User: The target is a cytoplasmic protein from Bacillota, or possibly one domain of it: MEKDTLTLLPNGSVIRLKEGTKKLVIYGRKQMLMTEPPRQFDYIGCLYPEGYINPDYTYVFNHEDIEEIIFRGYVDEEEEAFAGNLNE

The starting design is an 89-residue minibinder: SAEQRGEDEIAAQRFLLGITEMLPSDLLREKRPPYRRLAQAVRRLAREGRTPERVQAVRAAFDAFQSGVPEEIRRKAQRFMDRFLAAIQ

In silico complex, binder last:
């Protein structure tokens, strides 16, 4: 898979990370983790099936960290436009 | 270094995610308060640096989180804890 041209997965996608079995639901893209210095990640997710609980149960990761894409979220023209702006 | 603390933060998130993997949803729900305390201790250790006091706080929070958890799950969780502590050395 070529990562130079990758369009990020839409929100609502369900994935599993390498080295893990818990599923995550993607709810944000190009997320900034406020470390020192700040770091940008391709995704932020919450637990599947629990959904969003609070910030302690949220996890950032990059596309190359994904082992399995279980479900791709809803995509329409609005999502395509938003995702295009993320790649700017 | 700032790069090392960034790596510690990522290791911390992987550890915390791993802990959630091991529990059925009902038990995970019951464990929300001790999980929050564990997450706070682990984040502080990664963000502010590795002192014996912060390591001890993580170990104590982890022990509290594991209270009442079936032995097989506790053993697996301990391997995740050991891996995390080794990664942030």
């Amino acid at each position: 898979m070529e990562k130079d041209t990758l369009t990020l997965l839409p929100n609502g996608s369900v994935i599993r990370l390498k080295e893990g079995t818990k599923k995550l639901v993607i709810y944000g893209r190009k997320q900034m983790l406020m470390t020192e210095p700040p770091r940008q990640f391709d995704y932020i997710g919450c637990l599947y099936p629990e959904g969003y609980i609070n910030p302690d149960y949220t996890y950032v990761f990059n596309h190359e960290d994904i082992e399995e894409i279980i479900f791709r979220g809803y995509v329409d023209e609005e999502e395509e436009a938003f995702a295009g702006n993320l790649n700017e | 270094s700032a790069e090392q603390r960034g790596e510690d933060e990522i290791a911390a998130q992987r550890f915390l995610l791993g802990i959630t993997e091991m529990l059925p949803s009902d038990l995970l729900r019951e464990k929300r308060p001790p999980y929050r305390r564990l997450a706070q201790a682990v984040r502080r250790l990664a963000r502010e640096g590795r002192t014996p006091e912060r390591v001890q706080a993580v170990r104590a929070a982890f022990d509290a989180f594991q209270s009442g958890v079936p032995e097989e799950i506790r053993r697996k969780a301990q391997r995740f804890m050991d891996r995390f502590l080794a990664a942030i050395q």

Where does it sit?

Model: Its first helix crosses the target's strands, including L24, F41 and Y59, and reaches the loop at G20 to K22. Its second helix faces the target's loop residues E50, I53, D56 and Y57. All structures here are computed, and every effect on binding is a prediction rather than a measurement.

User: Should binder mutation L17G be considered a gain of binding?

Model: No, it is predicted to lose binding. In helix 1, the leucine rests against target K22, L24 and Y59, whereas the mutant has no reliable bound position. Glycine probably costs both nonpolar contact and helix stability. The starting design remains the incumbent, the best so far.

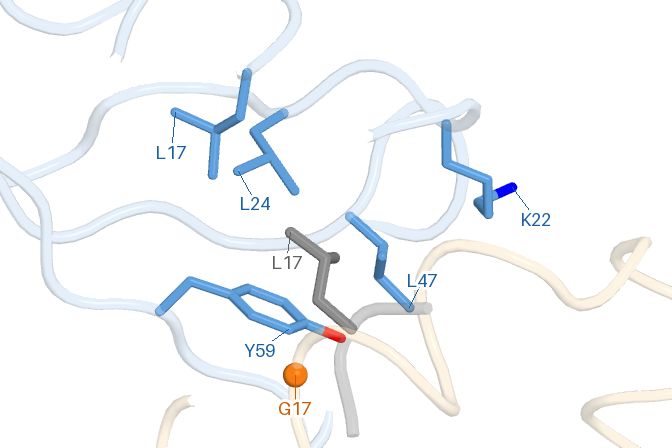
L17G, with the old side chain gray, the new one orange, and target L17, K22, L24, L47 and Y59 blue. Each close-up shows one of several predicted models, with close polar atoms joined by dashes; a bond that most other predictions lack is treated as absent in the text.

User: Is E21T likely to hurt the interaction?

Model: No, predicted binding stays about the same. Near the end of helix 1, glutamate lies along target G20 to K22. Threonine touches target L24 and makes backbone-to-backbone hydrogen bonds with target T21 and K22, suggesting the charge is dispensable. The incumbent stays.

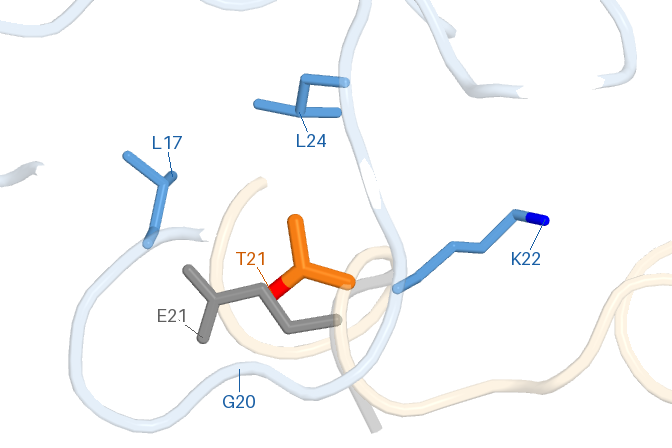
E21T near target L17, G20, K22 and L24, with the old binder laid onto the new pose.

User: Does T20A/Y35R bring stronger binding than the incumbent's?

Model: No, modelled binding roughly matches it. Alanine in helix 1 keeps contact with target L47 but loses Y57. In helix 2, arginine only grazes target Y57, giving up tyrosine's hydrogen bonds to the target's D56 backbone and Y59. Those bonds seem replaceable here, but neither mutation is kept.

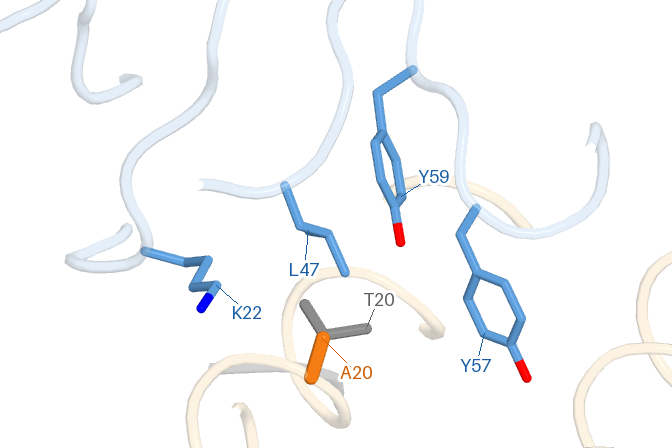
T20A with target K22, L47, Y57 and Y59.

User: Is E21I a gain-of-binding mutant?

Model: Yes, a large gain is predicted. Isoleucine reaches target L17, which glutamate does not, while still touching G20 and bonding through its backbone to T21 and K22. Elsewhere, binder T20 and S25 gain hydrogen bonds to target Y59 and K22, respectively. The neutral E21T gains those too, so the nonpolar side chain is the likelier cause. This becomes the incumbent.

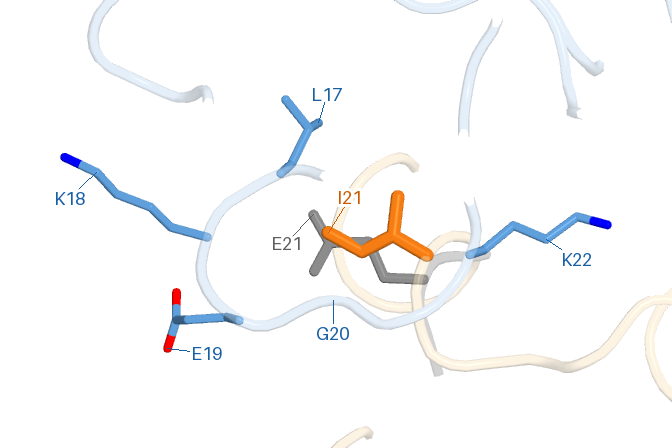
E21I near target L17, K18, E19, G20 and K22, with the old binder laid onto the new pose.

User: Would L17R/L28W hurt the interaction?

Model: No, it is expected to help. Arginine preserves leucine's contacts with target L17 and Y59, adding a hydrogen bond to the V60 backbone and a salt bridge to D65, which binder R14 gives up. In helix 2, tryptophan extends leucine's contact with target L47 to K22 and Y57. Either the paired charge or the broader ring could be responsible. Both enter the incumbent.

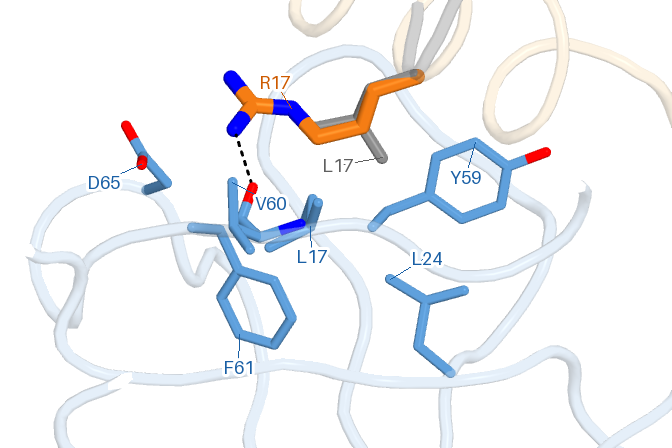
L17R with target L17, L24, Y59, V60, F61 and D65.

User: Does T20M bind more strongly than the incumbent?

Model: No, predicted binding weakens. Methionine reaches target L47 and Y57 as well as Y59, but loses threonine's hydrogen bond to Y59. Since alanine is tolerated in T20A/Y35R, the longer chain may simply fit poorly. T20 stays.

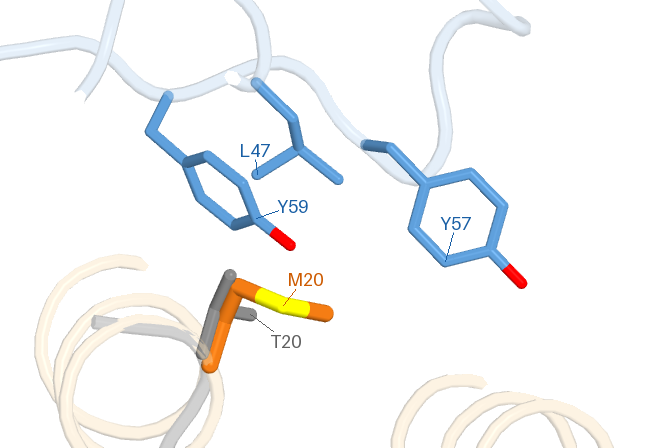
T20M with target L47, Y57 and Y59.

User: Does R43F count as a gain of binding?

Model: No, it brings a large predicted loss. This helix 2 arginine holds target D56 through a salt bridge and a hydrogen bond to its backbone. Phenylalanine can supply neither and makes no lasting contact, which probably explains the drop. R43 stays.

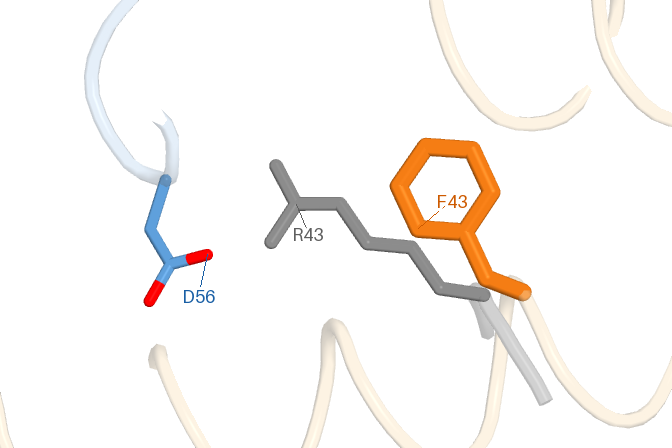
R43F with target D56.

User: Is R17W/R43M likely to harm the interaction?

Model: Yes, severe harm is predicted. The arginines pair with target D65 and D56, and the mutant cannot be placed with confidence. Removing both positive charges is a plausible cause, though their effects cannot be separated. The incumbent stands.

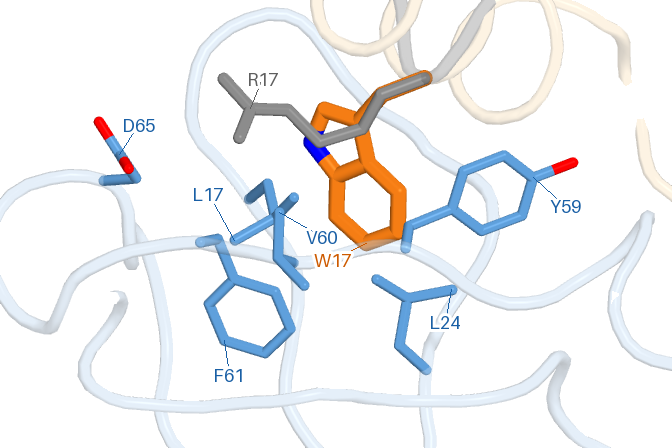
R17W laid onto the earlier design's pose, with target L17, L24, Y59, V60, F61 and D65.

User: Does Q13M/L23E strengthen binding over the incumbent?

Model: No, computed binding weakens. In helix 1, methionine adds target F41 to glutamine's contact with V60, while loop position 23 only brushes target T21 and K22 either way. However, binder R17 loses its bridge to target D65, T20 its hydrogen bond to target Y59, and W28 its contact with target L47. Those losses may outweigh the addition. Neither mutation is kept.

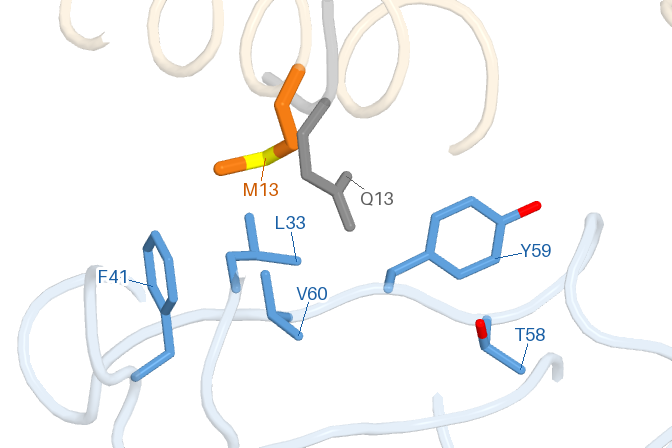
Q13M with target L33, F41, T58, Y59 and V60.

User: Should E7R/I21V be considered a gain-of-binding mutant?

Model: Yes, it is predicted to gain binding. Position 7 in helix 1 goes from grazing target R39 to no stable contact. Valine trades target L17 for L24 and keeps the backbone hydrogen bonds. Binder T20 now meets target L47, and W28 spreads to target E50 and I53. The smaller valine may let the helices settle better, but neither mutation is tested alone. Both join the incumbent.

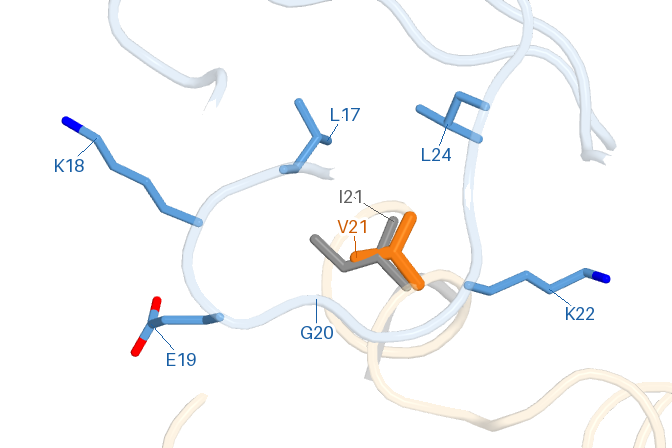
I21V with target L17, K18, E19, G20, K22 and L24.

User: Is R17E/R83K likely to hurt?

Model: Yes, predicted binding falls sharply. Binder R17 pairs with target D65, and R83 in helix 4 with target E19; the mutant has no dependable pose. Glutamate would probably repel D65, while lysine at least retains its charge, but the blame cannot be firmly assigned. Both arginines stay.

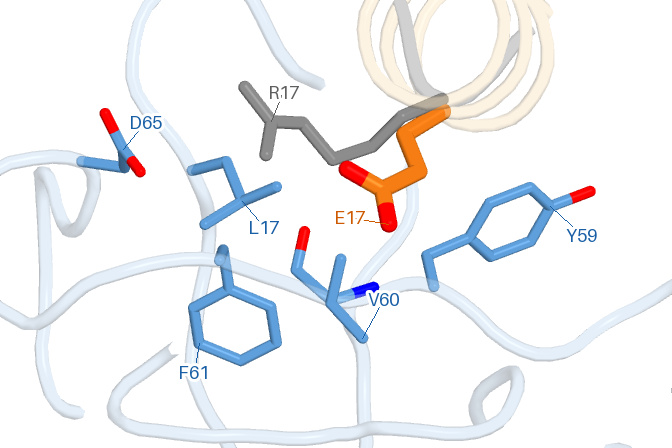
R17E laid onto the earlier design's pose, with target L17, Y59, V60, F61 and D65.

User: Does Q13K/M22L give stronger binding than the incumbent?

Model: No, it is modelled as much weaker. Lysine leaves glutamine's partner, target V60, for L33, while position 22 at the end of helix 1 still only skims the target. Binder T20 loses target L47, and W28 loses target E50 and I53. Either mutation might shift how the binder sits, and neither is kept.

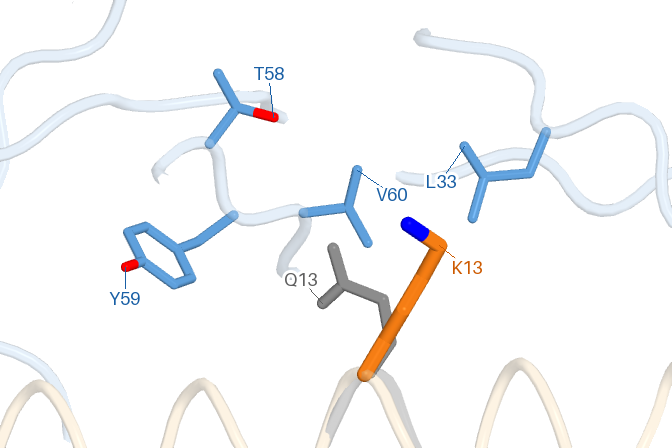
Q13K with target L33, T58, Y59 and V60.

User: Is Q13M/V21D a gain-of-binding mutant?

Model: No, a heavy loss is predicted. Glutamine touches target V60 and valine touches target G20 and L24, but no trustworthy complex emerges for the mutant. Aspartate may hold its charge too close to a nonpolar patch, whereas the original glutamate has more reach. Q13M may contribute too. The incumbent stays.

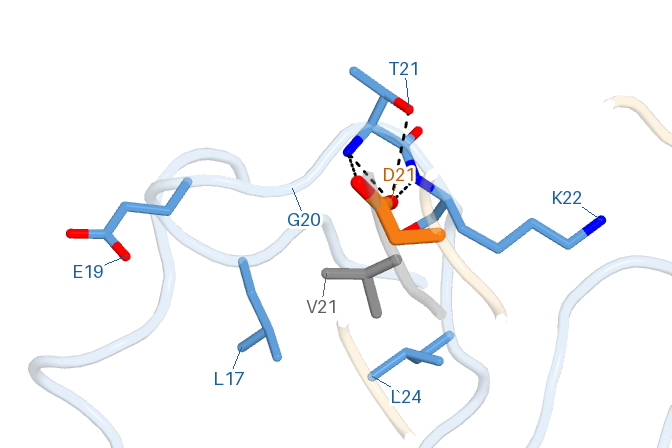
V21D with target L17, E19, G20, T21, K22 and L24.

User: Would E9Y/Q13W damage the interaction?

Model: Yes, it is expected to do so badly. Position 9 in helix 1 touches target T35 before and after. Tryptophan adds target T58 and Y59 to V60, but binder W28 loses target K22 and I53, and binder R32 also loses I53. Extra bulk on helix 1 may unseat helix 2. Neither mutation is kept.

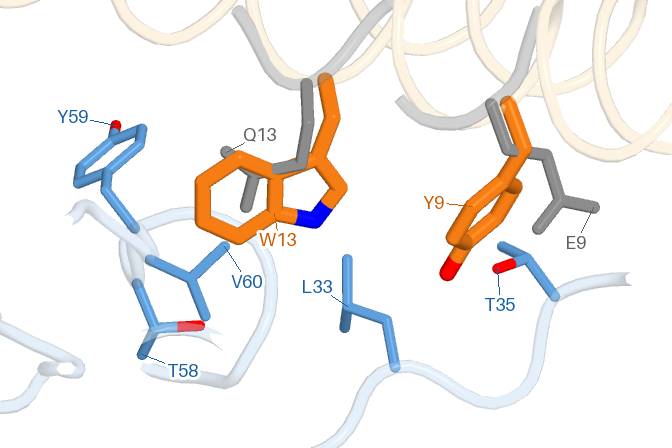
E9Y/Q13W with target L33, T35, T58, Y59 and V60.

User: Does R36V bind more strongly than the incumbent?

Model: No, predicted binding is about equal. Arginine and valine alike only graze target Y57 from helix 2, so this position seems peripheral in the current pose. R36 stays.

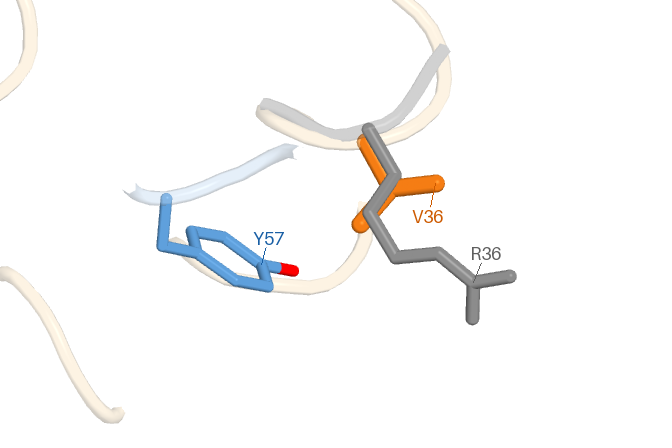
R36V with target Y57.

User: Should M22L/P24Q count as a gain of binding?

Model: No, a large loss is predicted. Binder M22 lightly touches target E19 to T21, and loop residue P24 brushes target T21; the mutant's placement is uncertain. Such faint contacts do not explain the result, though these residues may shape the turn between the helices. Neither mutation is kept.

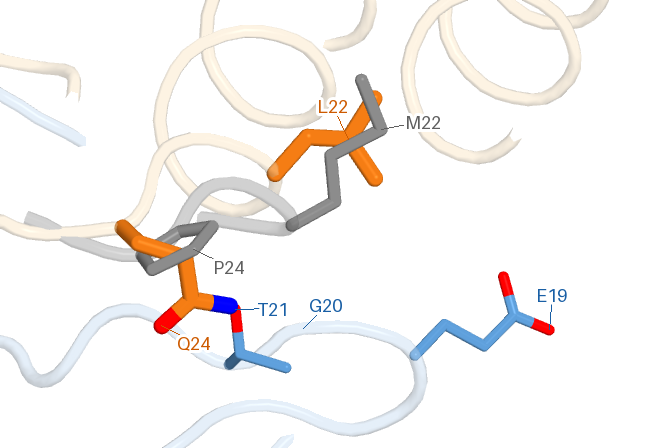
M22L/P24Q with target E19, G20 and T21.

User: Which design is best overall?

Model: The incumbent carrying E7R/L17R/E21V/L28W, predicted to bind far better than the start and with a confidently modelled interface: SAEQRGRDEIAAQRFLRGITVMLPSDLWREKRPPYRRLAQAVRRLAREGRTPERVQAVRAAFDAFQSGVPEEIRRKAQRFMDRFLAAIQ

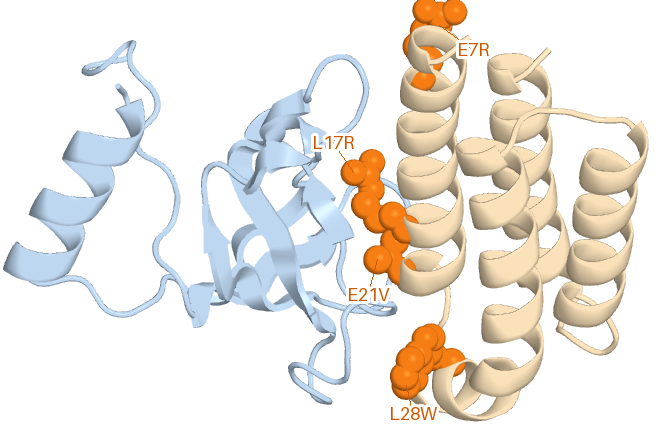
The final complex, with the target pale blue, the binder pale orange, and side chains that differ from the start as orange spheres.

User: What does this target want from a binder?

Model: The predictions favor arginines facing its acidic residues: binder R43 at target D56, the clearest single case, and binder R17 at target D65, with its long chain against target L17, Y59 and F61. Binder R83 pairs with target E19, though its own worth is untested.

They also favor a branched nonpolar residue, valine or isoleucine, at binder position 21, where the backbone bonds to target T21 and K22. Binder position 20 appears to suit a small residue such as threonine beside target Y59. Tryptophan at binder position 28, introduced together with L17R, covers target K22, L47, E50, I53 and Y57.

On the binder, the predictions argue against glycine at 17, methionine at 20 and phenylalanine at 43 and, from paired mutations only, against glutamate at 17 or aspartate at 21. Every pair altering Q13 or the turn at 22 to 24 fares worse, so these are best left alone. Above all, they disfavor bulk that adds local contact at the expense of contacts elsewhere.